# Designing a nanobody against a LytTR family regulator

The target is a LytTR family transcriptional regulator from Erysipelothrix.

Target sequence: MMRIELHSDLDENEIKEKLKSAEIVSEGDYLLIPKNNRFKVYDTEGLIFINLEDIAYVEAFDKIVTVYTEHKHYVSLIKLYEYEDEADYFIRISKSVVVNKHHIQEIRPSLNMKFKLVVNDTLLEVNRTYYYEFKAHIGI

Starting nanobody, numbered sequentially along the chain: DVQLQASGGGSVQAGGSLRLSCVASQNDLPIKAAGWYRQVPGSQRERVALIKNDETLYAGSVEGRFTISRDNAKNSIYLQMNNLKPEDSAVYYCRALFNGGYWGQGTQVTVSS

Here is the predicted structure of the unmutated complex.
Amino acid sequence: MMRIELHSDLDENEIKEKLKSAEIVSEGDYLLIPKNNRFKVYDTEGLIFINLEDIAYVEAFDKIVTVYTEHKHYVSLIKLYEYEDEADYFIRISKSVVVNKHHIQEIRPSLNMKFKLVVNDTLLEVNRTYYYEFKAHIGI
Amino acid sequence: DVQLQASGGGSVQAGGSLRLSCVASQNDLPIKAAGWYRQVPGSQRERVALIKNDETLYAGSVEGRFTISRDNAKNSIYLQMNNLKPEDSAVYYCRALFNGGYWGQGTQVTVSS
């Protein structure tokens, strides 16, 4: 029998009724979390809803703002700077890039008050202009 | 459907060199970023090298000995491995990022002392 912890946004009685083969406990082997897919973006098939937390970084290039998740990318409905207001885990690291701090895999100092970041197994750079703001957000 | 074919592995004595190649055979999109990874049985896959445009990053254990490069015209990624050590023995996997990330099947590198 699966021992499942519930996220606080879920109604325990409703979930118990739907998942009768599982035991709902305060300390379990699994955590059930509601899917929050309300952030709007575009892909080739049109308007798509994604989870804001799944965004790893956002890049502005040639007047297009591209949203990158772990496996896919999308066209943004909002401008790059607006991501800084969407959640406190979005950090501006250059004129063209905002990163989700929860998706940073590695941080390395670089010359001239910069950082190299590994995100989605690729490299991003924290420019000199954003160096101290980035350090404060990360707590380093 | 993108396929990455890694090759160039083999057996070599410590101090020797090998050059790994990875070719993307089915996607005409340019490679945005690429990397080499390695794995010994029973361990997690380790990131060895990354490349994006002209920027590179290496694991500390291989820095100064390994060089990652790419040839966009050939859709190819390379790893030059010099001064090889027994602890470099592993299955080496390439990864390429286009619109998503893809893995090669791996090539065995064995370094004998």

All structures and binding outcomes here are computed predictions, not measurements.

## The CDR3 loop

If the nanobody gets lysine in place of Asn99 and alanine in place of Gly100, does predicted binding go down? No, it holds about steady. In CDR3, Asn99 rests against target His73 and makes a backbone hydrogen bond with it, whereas lysine only grazes it. Gly100 brushes target His71, and alanine finds no consistent partner. These contacts seem to count for little. The starting design remains the template, the best design so far and the base for the next trial.

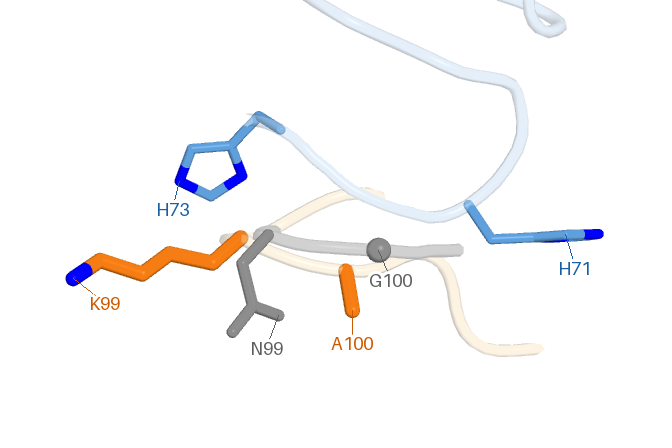
Lysine at 99 and alanine at 100 near target His71 and His73, with old side chains gray, new ones orange and target residues blue. Each close-up shows one of several predicted models, with close polar atoms joined by dashes; the text counts only contacts that most of the models share.

## CDR2 and its neighbors

Can a variant with leucine in place of Tyr58 and lysine in place of Leu97 out-bind the template? No, it is predicted to fall short. In the template, Tyr58 in CDR2 makes a backbone hydrogen bond with target Arg108, and Leu97 in CDR3 lies against target Thr122. The variant cannot be placed reliably, so its contacts are unknown and either swap could be responsible.

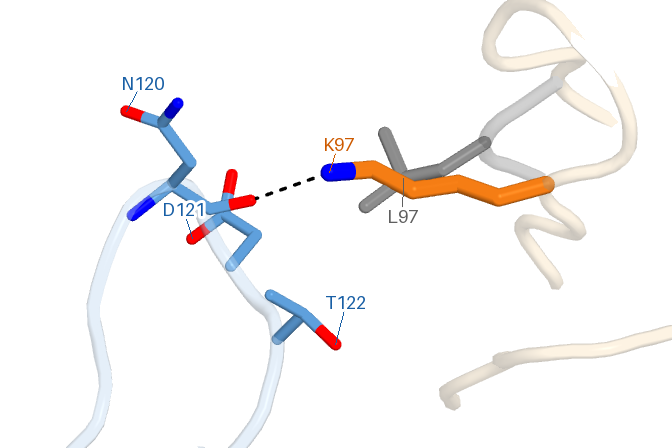
Lysine in place of Leu97, with target Asn120, Asp121 and Thr122.

Could valine in place of Lys52 and proline in place of Tyr58 give a tighter hold? No, the modelled hold is looser, and the binding position is uncertain. Lys52 in CDR2 lies along target Leu123 and hydrogen-bonds to its backbone, which valine's side chain cannot do. Proline lacks an amide hydrogen and restricts the backbone, so it may also disturb the link to target Arg108.

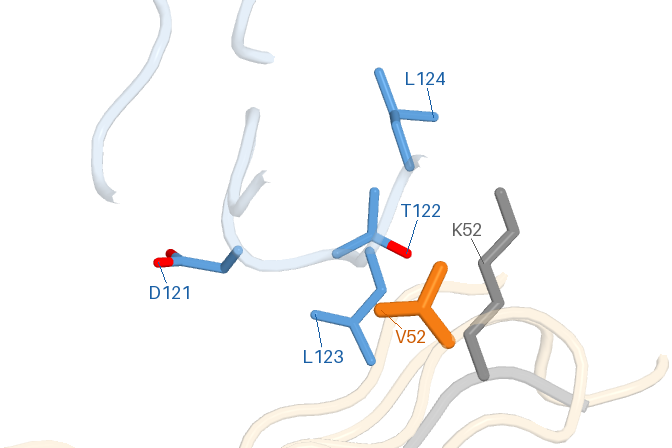
Valine in place of Lys52, overlaid on the template's pose, with target Asp121 through Leu124.

True or false: would tyrosine in place of Leu50 and serine in place of Thr56 boost affinity? False; predicted affinity goes down, and no dependable complex emerges. Both sit in CDR2, where Leu50 nestles against target Val118 and Asp121, and Thr56 makes a backbone hydrogen bond with target Lys116. A ring may crowd the first site, or serine may support the backbone less well at the second.

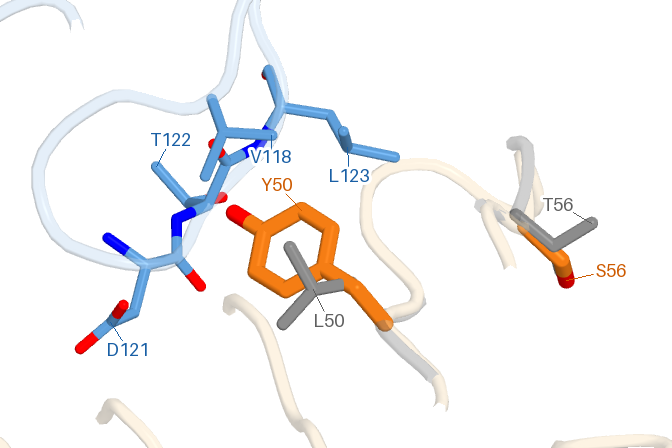
Tyrosine at 50 and serine at 56, overlaid on the template's pose, with target Val118, Asp121, Thr122 and Leu123.

Do leucine in place of Glu55 and aspartate in place of Asn99 raise, lower or preserve binding? They raise it, by prediction. Glu55 in CDR2 forms a salt bridge with target Lys116 but sits near the like charge of target Glu125. Leucine gives up both and settles against target Leu123 and Glu125. Asp99 only skims target His73, and the nanobody's framework Tyr37 loses its hydrogen bond to target Asp121. Less repulsion and more nonpolar contact at 55 could explain the gain, though neither swap is tested alone. This variant becomes the template.

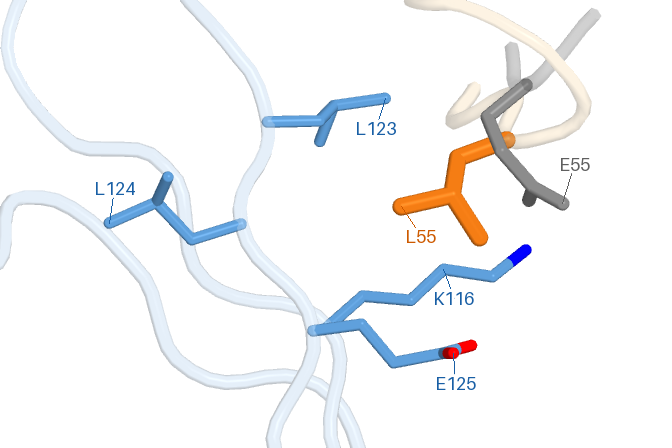
Leucine in place of Glu55, with target Lys116, Leu123, Leu124 and Glu125.

If we introduce threonine in place of Leu50, valine in place of Leu55 and tyrosine in place of Thr56, does binding go down? Yes, predicted binding drops sharply, leaving no trustworthy placement. In the template, both leucines touch target Leu123, and Thr56 keeps its backbone bond to target Lys116. Shorter side chains at 50 and 55 may leave gaps, but the bulky ring at 56 could also contribute.

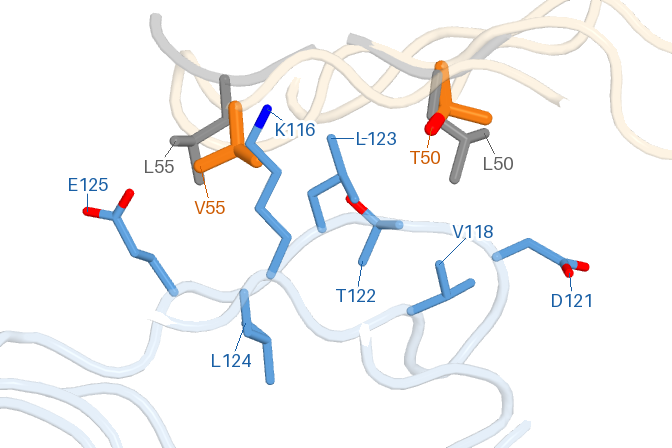
Threonine at 50 and valine at 55, overlaid on the template's pose, with target residues including Val118, Leu123 and Glu125.

## Around target Thr122 and Leu123

Can tyrosine in place of Leu97 let the nanobody out-bind the template? No, it falls short in the prediction. Leucine rests on target Thr122, while tyrosine leans on target Asp121 instead and gains no hydrogen bond. In this setting, the larger ring appears to be a poor trade.

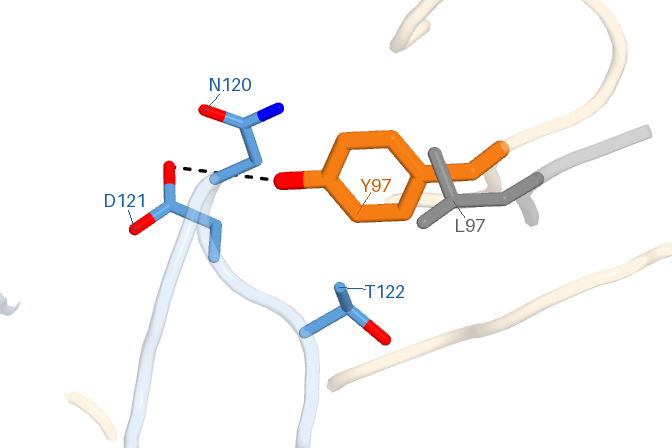
Tyrosine in place of Leu97, with target Asn120, Asp121 and Thr122.

Could arginine in place of Ile51, leucine in place of Lys52 and phenylalanine in place of Leu57 tighten the hold? No, the computed hold is far looser, with no clear binding position. All three are in CDR2. Ile51 grazes target Leu123, Lys52 lies against it, and Leu57 fits among target Arg108, Val118 and Leu123. Moving a charge and adding a ring may disrupt this patch, but the effects cannot be separated.

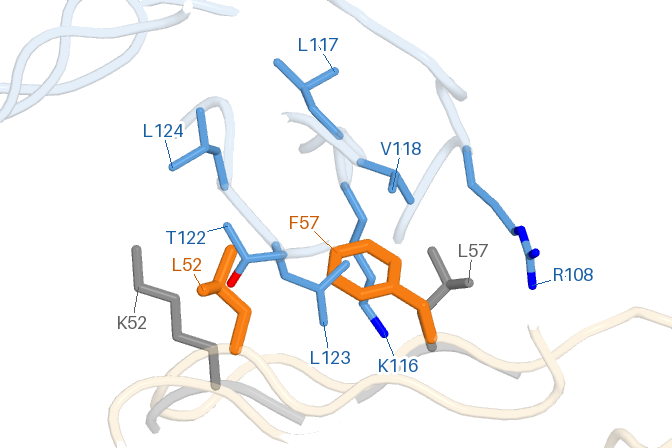
Leucine at 52 and phenylalanine at 57, overlaid on the template's pose, with target residues including Arg108, Val118 and Leu123.

True or false: would threonine in place of Leu50, alanine in place of Thr56 and serine in place of Leu57 boost affinity? False; expected affinity falls steeply, and the complex is uncertain. Both leucines cover target Val118 and Leu123, so small polar replacements probably leave that greasy surface exposed. Alanine could in principle keep the backbone bond to target Lys116, but its own effect is unknown.

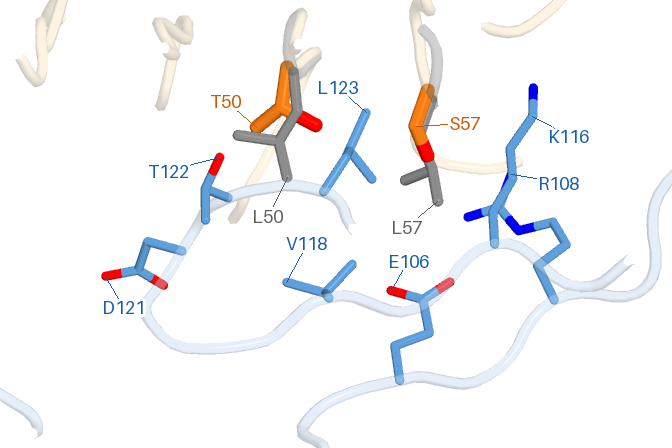
Threonine at 50 and serine at 57, overlaid on the template's pose, with target residues including Arg108, Val118 and Leu123.

Does isoleucine in place of Leu57 raise, lower or preserve binding? It lowers predicted binding. Isoleucine meets the same target residues, Arg108, Val118 and Leu123, so the contacts do not explain the loss. Its branch lies closer to the backbone, which may make for a poorer fit.

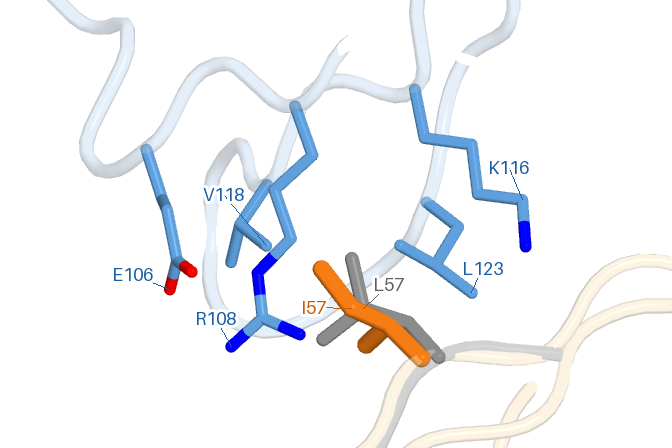
Isoleucine in place of Leu57, with target residues including Arg108, Val118 and Leu123.

With tryptophan in place of Thr56, glutamine in place of Leu57 and lysine in place of Arg95, does binding go down? Yes, modelled binding drops a long way, and the nanobody cannot be positioned with confidence. The swaps add bulk at the backbone link to target Lys116, bring polarity to the nonpolar patch, and alter the CDR3 residue that forms a salt bridge with target Asp121. Any of these could hurt.

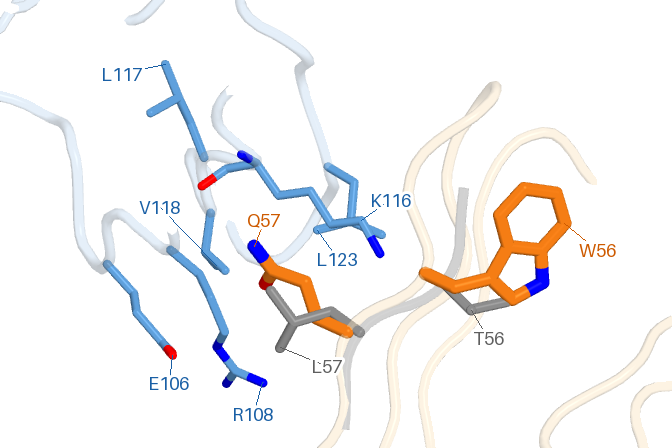
Tryptophan at 56 and glutamine at 57, overlaid on the template's pose, with target residues including Arg108, Lys116 and Leu123.

Can a variant with leucine in place of Ile51 out-bind the template? No, it is expected to fall short. Either residue only brushes target Leu123, but the nanobody's Leu57 now loses touch with target Val118. Position 51 may therefore act indirectly, by shaping CDR2.

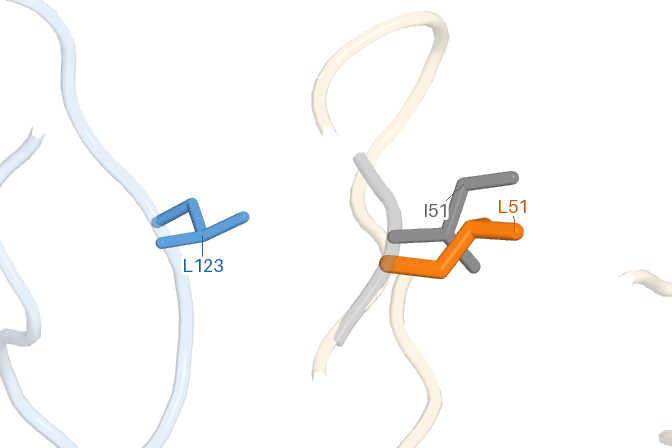
Leucine in place of Ile51, with target Leu123.

## CDR1, CDR3 and the end of CDR2

Could serine in place of Ala33, tyrosine in place of Leu97 and arginine in place of Gly100 give a tighter hold? Yes, the predicted hold is tighter. In CDR1, Ala33 hardly reaches target Thr122, whereas serine hydrogen-bonds to it. Tyr97 leaves that threonine to lie against target Tyr68 and His73, hydrogen-bonding to the histidine's side chain and backbone. Arg100 just brushes target His71, where glycine has no regular contact. Elsewhere in the nanobody, Tyr37 regains its bond to target Asp121, Arg95 loses its salt bridge there, and Leu57 reaches target Lys116.

Since tyrosine at 97 does worse alone, its new position seems to depend on one or both companion swaps. All three carry forward into the template.

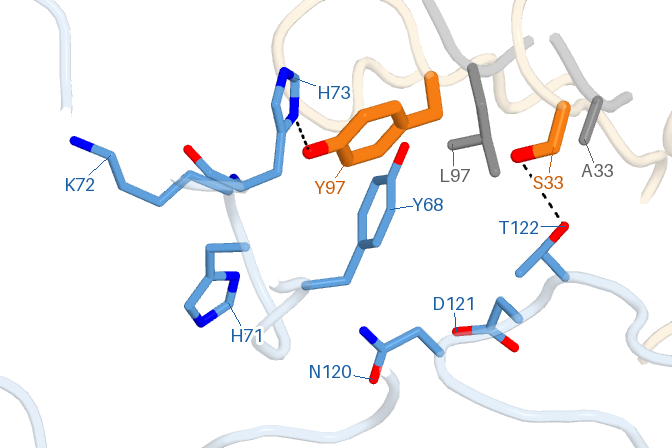
Tyrosine at 97 and serine at 33, with target residues including Tyr68, His73 and Thr122.

True or false: would lysine in place of Tyr58 boost affinity? False; computed affinity goes down. The backbone hydrogen bond to target Arg108 survives, so the contacts leave the drop unexplained. Tyrosine's ring may help to support CDR2.

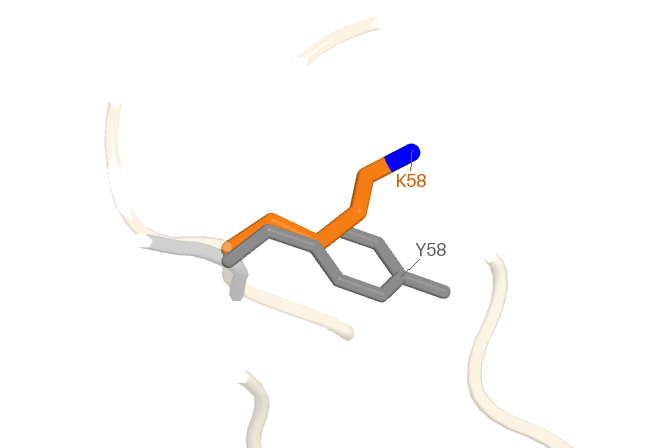
Lysine in place of Tyr58, with no target residue close enough to draw.

Does aspartate in place of Gly101 raise, lower or preserve binding? It raises predicted binding. This CDR3 glycine skims target His71, and aspartate has no lasting target contact, so the benefit is probably indirect, perhaps through loop shape. The nanobody's Arg95 now rests on target Asp121 and hydrogen-bonds to its backbone. Leu55 reaches target Leu124, while Leu57 loses target Lys116 and Val118. The swap is kept.

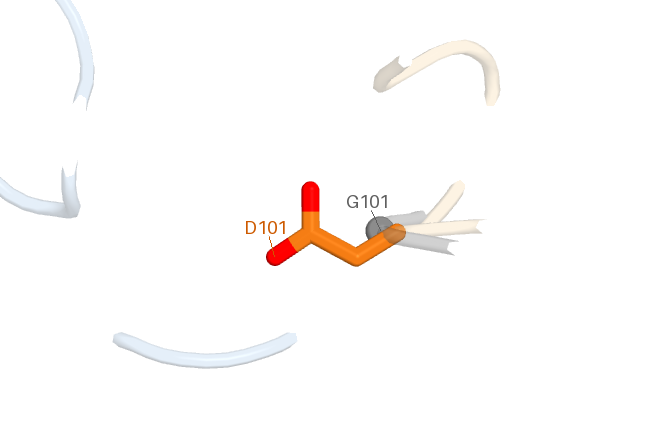
Aspartate in place of Gly101, with no target residue close enough to draw.

## The whole interface

The best design carries Ser33, Leu55, Tyr97, Asp99, Arg100 and Asp101. Its interface is modelled with confidence, and it is predicted to bind far better than the starting nanobody.

Final sequence: DVQLQASGGGSVQAGGSLRLSCVASQNDLPIKSAGWYRQVPGSQRERVALIKNDLTLYAGSVEGRFTISRDNAKNSIYLQMNNLKPEDSAVYYCRAYFDRDYWGQGTQVTVSS

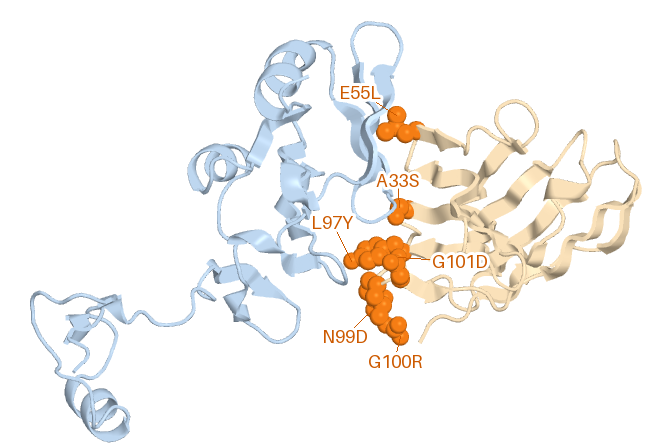
The final complex, with the target pale blue, the nanobody pale orange and the side chains that differ from the start as orange spheres.

The predictions favor a CDR2 that covers the target strands around Leu123, with leucines at 50, 55 and 57 and backbone hydrogen bonds from Thr56 and Tyr58 to target Lys116 and Arg108. Polar groups surround this patch. The nanobody's framework Arg47 forms salt bridges with target Glu106 and Asp121, Tyr37 and Arg95 hydrogen-bond to Asp121, and Lys52 pairs with target Glu59. A small hydroxyl at 33 suits target Thr122, and tyrosine at 97 reaches target Tyr68 and His73 when accompanied by Ser33 and Arg100. Aspartate is preferred to glycine at 101, despite having no steady partner.

The predictions argue against replacing Ile51, Leu57 or Tyr58, where even a single swap does worse. Less firmly, because those swaps come in groups, they discourage changing Leu50, Lys52 or Thr56, or leaving an acidic residue at 55 beside target Glu125.